Substitutions in a nanobody designed against an HxlR-type helix-turn-helix protein

The target is a bacterial protein containing an HxlR-type helix-turn-helix domain, and the binder is a nanobody (VHH).

Target sequence: MGLPLRKNKVASPPPTCPLTECMSLLKGAWAPNVIWYLGAGPRRFGELRHDIPAISARVLSARLRELEARGVIDRQVLATSPPSVEYALTPLGHELLPAIRALVEVGAKLKKTAKTRRRAPSR

Starting nanobody sequence: QLQLVESGGGLVQAGGSLRLSCTASGSHSAPGWFRQGPGKEREFVAYINWSGDSTYYADSVKGRFTISRDNAKNTLYLQMNSLKSEDTAVYYCAAQDRSRPGKLVWGKGTRVTVSS

Predicted starting complex, target first:
């Protein structure tokens, strides 16, 4: 006995929807942040921990393994002295950066709005 | 500065095969293959990780295409079997330039035309 449902004018995504695929790649804690910082170039594990101070080593390890398993990042052992391990976006991982950039822009606006509300003038 | 050069494209009958190559000059991340068909947006085709032990394919090419790499020659390959007219496209390789990080470098592409 409720109101009739209004039909959405936005087309339904297909069952293997790009939106669903994109969200599944980004859902892990800190996953978008890891991808974001790798967008500026390859990073070692410790550098990513510095980039994301709140992330634990255990969580970062888990995110890196998951992103690598999905082909978003690649782990590369470099022949430096001493040898070093870097993580880099794959070409497919680079395709995610515009979406993450848009999220960062919105996040900055939301943070600014929340900060302004908290400091609203007292009467 | 990274340069990527594709080769091996051409005209082939449906059901036929082609092998594409991409030779890199410069320090780079592990490269992958993309393609752009007539009137379509560029789409992912295949990627092989740096160690060479994991491969990733678009659903449309699984079982027909095989990606491989020769690190000594700094060359990426795409073996394309059982070609269909839908595979007609310009094929590109892409990788990140490690000396200038932050964006993908793209080759000029190599054209593949599959006739029925």
């Amino acid at each position: 006995m409720g109101l009739p449902l209004r039909k959405n004018k936005v087309a339904s995504p297909p069952p293997t929807c790009p939106l669903t695929e994109c969200m599944s790649l980004l859902k892990g804690a800190w996953a978008p942040n890891v991808i974001w910082y790798l967008g500026a170039g390859p990073r070692r594990f410790g550098e990513l921990r510095h980039d994301i101070p709140a992330i634990s080593a255990r969580v970062l390890s888990a995110r890196l393994r998951e992103l690598e398993a999905r082909g978003v990042i690649d782990r590369q052992v470099l022949a430096t002295s001493p040898p070093s391990v870097e993580y880099a976006l794959t070409p497919l991982g680079h395709e995610l950066l515009p979406a993450i950039r848009a999220l960062v822009e919105v996040g900055a606006k939301l943070k600014k709005t929340a900060k302004t509300r908290r400091r609203a003038p007292s009467r | 500065q990274l340069q990527l050069v594709e080769s091996g494209g051409g005209l082939v009958q449906a059901g036929g095969s082609l092998r594409l190559s991409c030779t890199a000059s410069g320090s780079h991340s592990a490269p992958g293959w993309f393609r752009q068909g007539p009137g379509k947006e560029r789409e992912f085709v295949a990627y092989i990780n740096w160690s060479g032990d994991s491969t990733y394919y678009a659903d449309s090419v699984k079982g027909r295409f095989t990606i491989s790499r020769d690190n000594a020659k700094n060359t990426l390959y795409l073996q394309m079997n059982s070609l269909k007219s839908e595979d007609t496209a310009v094929y590109y390789c892409a990788a990140q330039d490690r000396s200038r990080p932050g964006k993908l470098v793209w080759g000029k592409g190599t054209r593949v035309t599959v006739s029925s």

The site on the target spans helical residues, including Glu68 to Arg70, Pro91, Leu92, His94 and Glu95, strand residues such as Asp74, Gln76 and Glu86, and the loop residues Gly41, Pro42, Gly71 and Thr90. Numbering is sequential along each chain and follows no antibody scheme. All structures and outcomes described here are computed, and none has been measured. Each mutant is made from and compared with the reference, the best design so far, which is initially the starting nanobody.

1. W50R with K103E gives a large predicted loss. In the reference, binder Trp50 lies against target Gln76 and makes a backbone hydrogen bond to target Asp74, while binder Lys103 only grazes target His94. The mutant has no reliable pose. Removal of the more engaged tryptophan is a plausible cause, but the two substitutions cannot be separated.

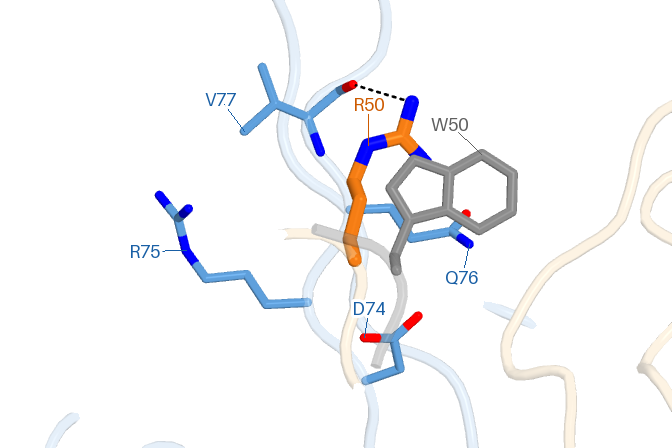
W50R, with the old side chain in gray, the new one in orange, and target Asp74, Arg75, Gln76 and Val77 in blue. Only one of the repeated predictions is pictured each time, with dashes for its possible hydrogen bonds; some don't hold up in repeat predictions, and the text doesn't count them.

2. With P31A, P101S and L104I, predicted binding is greatly reduced. Binder Pro101 originally rests on target Gly41, and binder Leu104 on target Pro91 and His94, whereas binder Pro31 is peripheral. No dependable complex is obtained. Replacing the prolines may loosen the binder's loops, and a β-branched isoleucine may fit less well than leucine.

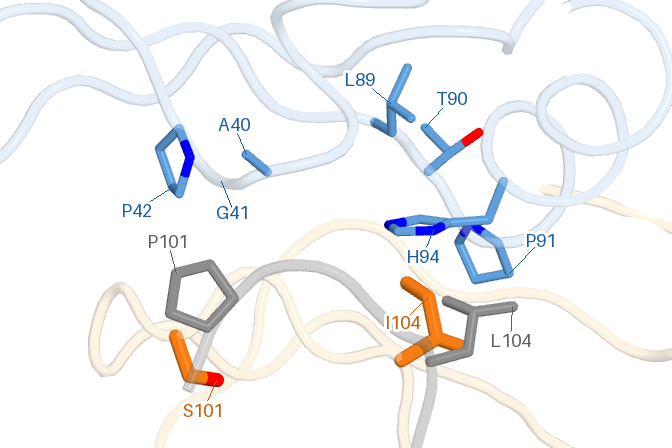
L104I and P101S near target Gly41, Pro42, Pro91 and His94.

3. P31M with Y47F improves predicted binding, and this mutant becomes the reference. Binder Phe47 keeps the tyrosine's packing against target Asp74, Thr90 and Pro91 but gives up its hydrogen bond to Asp74, which therefore appears dispensable. Binder Met31, like the proline, only brushes target Pro91. The contacts do not explain the improvement.

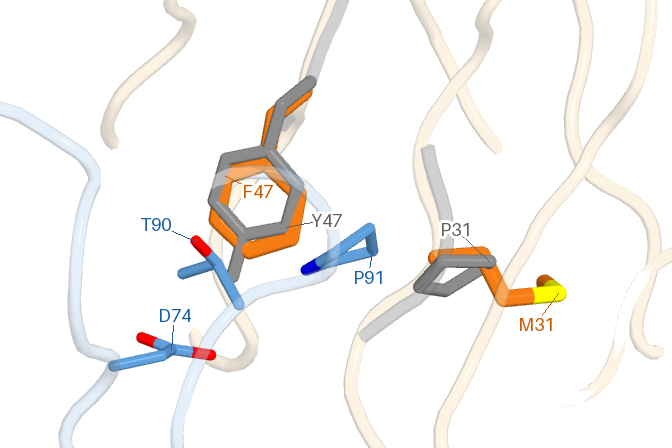
Y47F and P31M with target Asp74, Thr90 and Pro91.

4. F47E and S54R together yield a predicted gain, and both are carried forward. In place of the ring's packing, binder Glu47 lies against target Thr90 and Leu92, hydrogen bonding to the threonine and to the leucine backbone. Binder Arg54 forms a salt bridge with target Glu68, where serine had no lasting contact. Binder Ala30 also settles against target Asp74 and Thr90, and binder Arg98 against target Pro42. Both new side chains find complementary polar partners, so either may contribute.

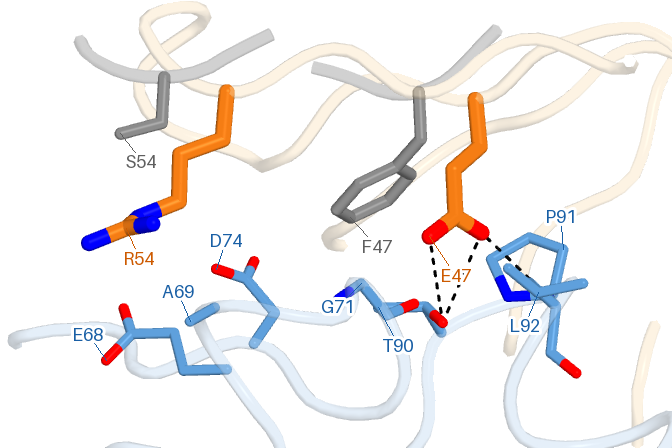
F47E and S54R with target Glu68, Asp74, Thr90, Pro91 and Leu92.

5. A30F combined with N49Y causes a large predicted loss. The methyl group of binder Ala30 sits against target Asp74 and Thr90 in the reference, and binder Asn49 just reaches the same aspartate. The mutant cannot be placed with confidence, perhaps because one or both aromatic rings crowd this area.

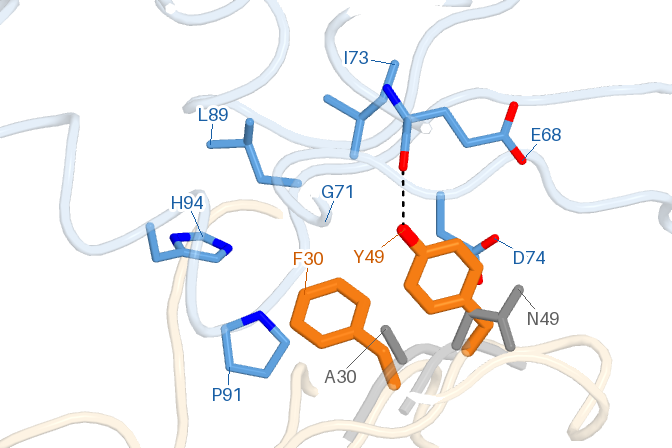
A30F and N49Y near target Glu68, Gly71, Asp74 and Pro91.

6. For E47Q with W50E, predicted binding is reduced. Binder Gln47 retains the hydrogen bonds to target Thr90 and Leu92 and adds one to the target Gly71 backbone. Binder Glu50, however, loses the tryptophan's hold on target Asp74 and Gln76, possibly through repulsion by the aspartate. The salt bridge from binder Arg98 to target Glu86 also disappears, although one forms between binder Arg42 and target Glu95.

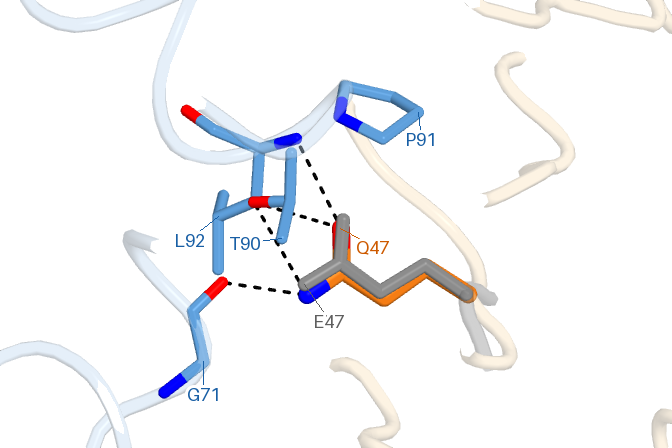
E47Q with target Gly71, Thr90, Pro91 and Leu92.

7. A30K and L104Q sharply reduce predicted binding. No convincing pose remains, so only the old contacts offer clues. A long lysine may not fit where binder Ala30 meets target Asp74 and Thr90, and glutamine puts a polar amide where binder Leu104 covers target Pro91 and His94.

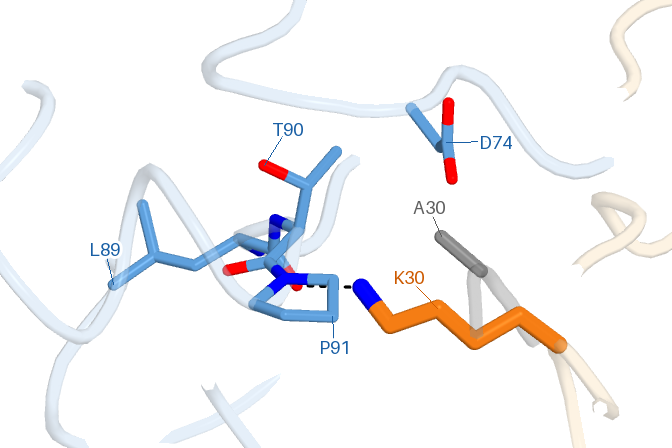
A30K near target Asp74, Leu89, Thr90 and Pro91.

8. The mutant carrying E47Y and R100Y shows a large predicted loss. Binder Tyr47 regains its starting contacts, including the hydrogen bond to target Asp74, at the cost of the glutamate's bonds to target Thr90 and Leu92. Packing of binder Ala30 on target Asp74 and of binder Arg54 on target Glu68 also lapses. Binder position 100 has no persistent contact in either form, making position 47 the likelier cause.

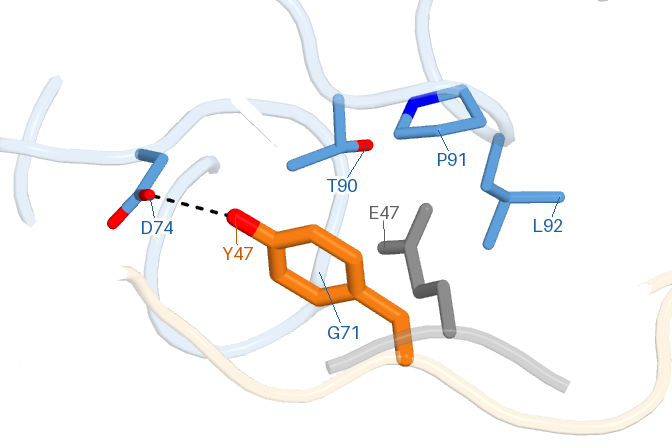
E47Y with target Gly71, Asp74, Thr90, Pro91 and Leu92.

9. When M31P, E47Y and Q96Y are combined, predicted binding falls steeply. The substitutions remove the hydrogen-bonding side chains of binder Glu47, which meets target Thr90 and Leu92, and binder Gln96, which meets target His94, along with the lightly engaged binder Met31. The resulting pose is too uncertain to show which matters most.

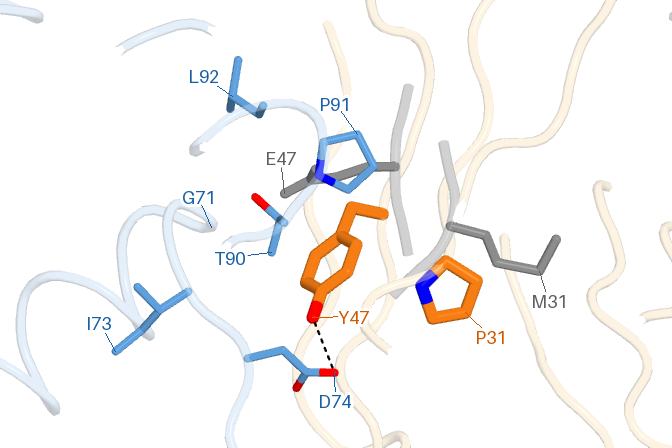
E47Y and M31P near target Asp74, Thr90, Pro91 and Leu92.

10. Y56D with A95R produces a large predicted loss. In the reference, binder Tyr56 lies over target Arg70 and Gly71 and hydrogen bonds to the target Glu68 backbone, while binder Ala95 skims target Pro91. The mutant has no trustworthy pose. Aspartate removes the ring and brings negative charge toward target Glu68, and arginine may be too bulky for the alanine's place.

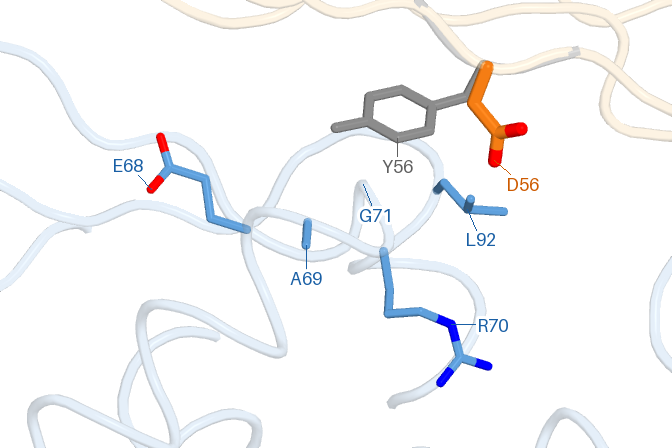
Y56D, with the mutant laid onto the earlier design's pose, near target Glu68, Ala69, Arg70 and Gly71.

11. S29N, Q96G and G102K lead to reduced predicted binding. Binder Gly96 cannot make the glutamine's hydrogen bond to target His94. Binder Lys102 leans on target Ala40 but lacks the glycine's backbone-to-backbone bond with it, and binder Asn29 is as marginal as the serine. The lost hydrogen bonds may outweigh the added packing.

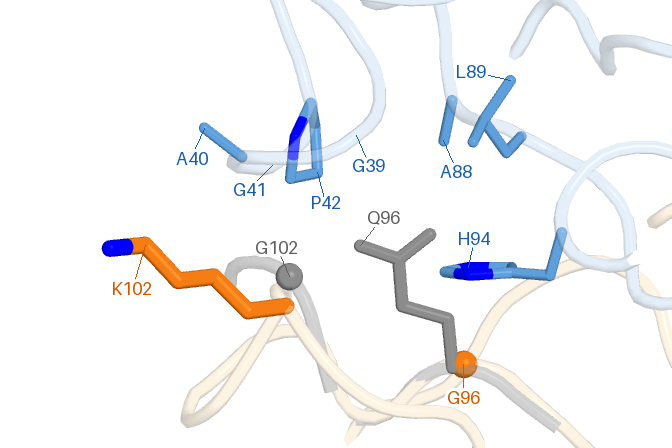
G102K and Q96G with target Ala40, Gly41, Pro42 and His94.

12. With S29Y, N49R and R98A, the predicted loss is large. Binder Tyr29 gains packing on target Pro42, Gln76 and Ala88 and a hydrogen bond to target Glu86. Binder Arg49 pairs with target Glu68, against which binder Arg54 no longer packs. Binder Ala98 loses the arginine's contacts with target Pro42, Gln76 and Glu86, including the salt bridge. That loss, or competition between the arginines at target Glu68, may override the new contacts.

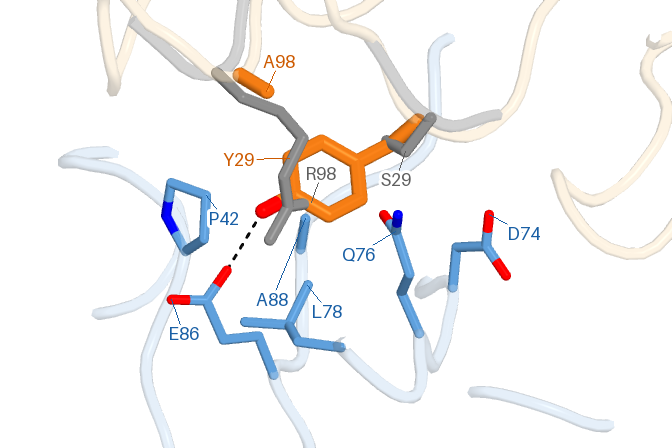
S29Y and R98A with target Pro42, Gln76, Glu86 and Ala88.

13. A30G, E47Y and Q96E greatly reduce predicted binding. Binder Gly30 lacks the methyl group that touched target Asp74 and Thr90, and binder Tyr47 again exchanges the bonds to target Thr90 and Leu92 for one to Asp74. Binder Glu96 preserves the hydrogen bond to target His94, so the contacts point to the other two substitutions, though the added charge could also matter.

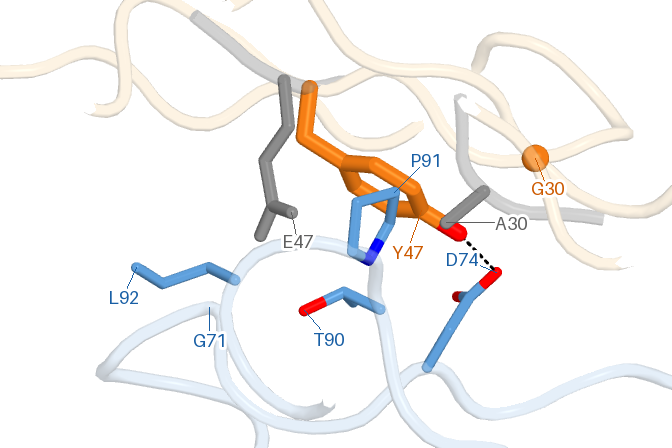
E47Y and A30G with target Asp74, Thr90, Pro91 and Leu92.

14. E47Y with Q96E gives a large predicted loss. Binder Glu47 and Gln96 hydrogen bond to target Thr90, Leu92 and His94 in the reference, but no reliable contacts can be assigned to their replacements. Comparison with mutant 13 shows that keeping binder Ala30 does not rescue this pair.

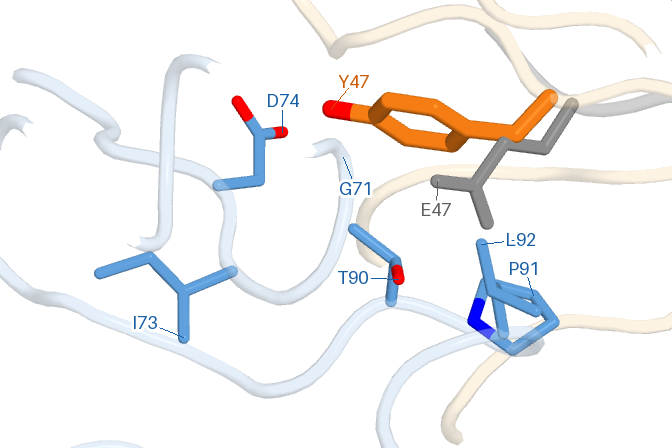
E47Y near target Gly71, Ile73, Asp74, Thr90 and Leu92.

15. S29H and E47F result in a predicted loss. Unlike serine, binder His29 fits against target Pro42, Gln76 and Ala88 and hydrogen bonds to target Gln76 and Glu86. Binder Phe47 touches target Asp74 and Thr90 but cannot reproduce the glutamate's hydrogen bonds, and binder Ala30, Arg54 and Arg98 each lose some packing. These costs apparently exceed any benefit from the histidine.

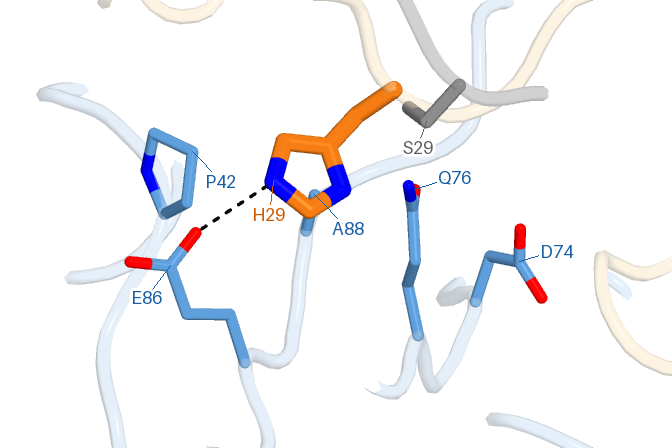
S29H with target Pro42, Gln76, Glu86 and Ala88.

16. For N49R with R98N, predicted binding is much reduced. Binder Asn98 keeps a hydrogen bond to target Gln76 but loses the packing on target Pro42 and the salt bridge to target Glu86. Binder Arg49 again engages target Glu68 as binder Arg54 ceases to pack there. Because mutant 12 also pairs N49R with removal of binder Arg98, neither change can be blamed alone.

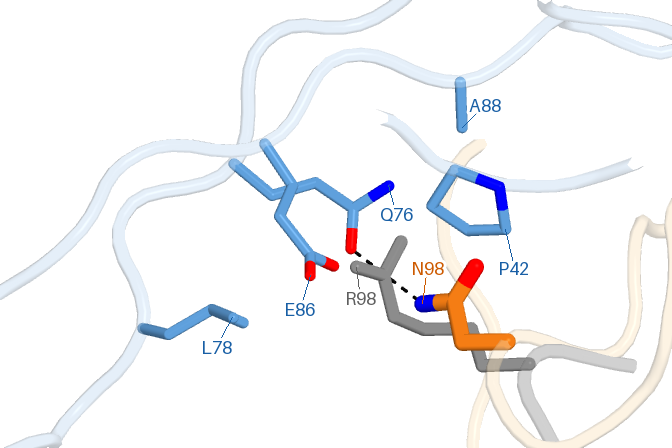
R98N with target Pro42, Gln76, Leu78 and Glu86.

17. S29Y, W50S and Y56F bring a predicted gain, and the mutant becomes the reference. Binder Tyr29 covers target Pro42, Gln76 and Ala88 and hydrogen bonds to target Glu86, this time with binder Arg98 present. Binder Ser50 gives up the tryptophan's packing on target Gln76 but keeps the backbone bond to target Asp74 and adds a side-chain bond to it. Binder Phe56 loses the bond to the target Glu68 backbone and lies along target Ala69, Arg70 and Gly71. The new tyrosine may take over the tryptophan's packing role, although no substitution is tested alone.

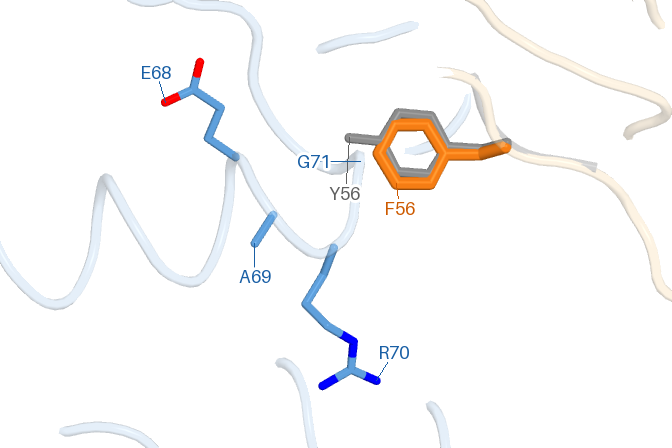
Y56F with target Glu68, Ala69, Arg70 and Gly71.

Mutant 17 is the best design overall, with a confidently modelled interface and a large predicted gain over the starting nanobody. It carries S29Y, P31M, Y47E, W50S, S54R and Y56F.

Final nanobody sequence: QLQLVESGGGLVQAGGSLRLSCTASGSHYAMGWFRQGPGKEREFVAEINSSGDRTFYADSVKGRFTISRDNAKNTLYLQMNSLKSEDTAVYYCAAQDRSRPGKLVWGKGTRVTVSS

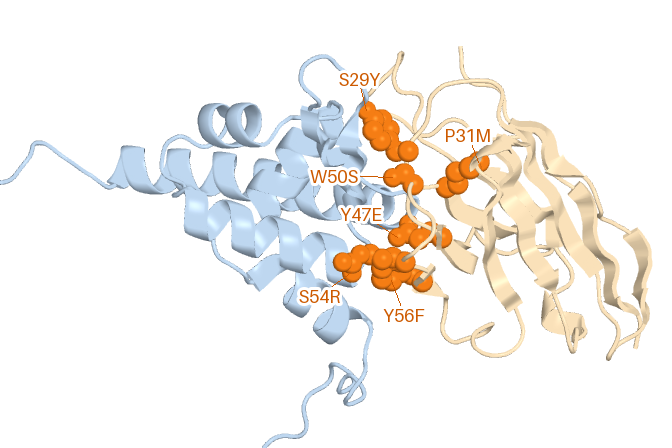
The whole final complex, with the target in pale blue, the binder in pale orange and the side chains that differ from the start as orange spheres.

Since every mutant combines substitutions, preferences at single positions are inferences. The predictions favor a binder that meets the target's acidic residues with complementary groups: Arg54 for target Glu68, Arg98 for target Glu86, and a neutral residue such as Ser50 that hydrogen bonds to target Asp74. They also favor glutamate at binder position 47, accepting hydrogen bonds from target Thr90 and the Leu92 backbone, and glutamine at position 96, facing target His94.

For packing, the favored binder has tyrosine at position 29 over target Pro42, Gln76 and Ala88, a small alanine at 30, and an aromatic ring at 56 along target Arg70 and Gly71. Binder Phe34, Phe44 and Leu104 supply nonpolar surface around target Pro91 and Leu92, and binder Pro101 rests on target Gly41. The predictions argue against bulky residues or glycine at binder position 30, large residues at 49, charge at 50, a return to an aromatic ring at 47, and replacement of Gln96, Arg98 or Leu104.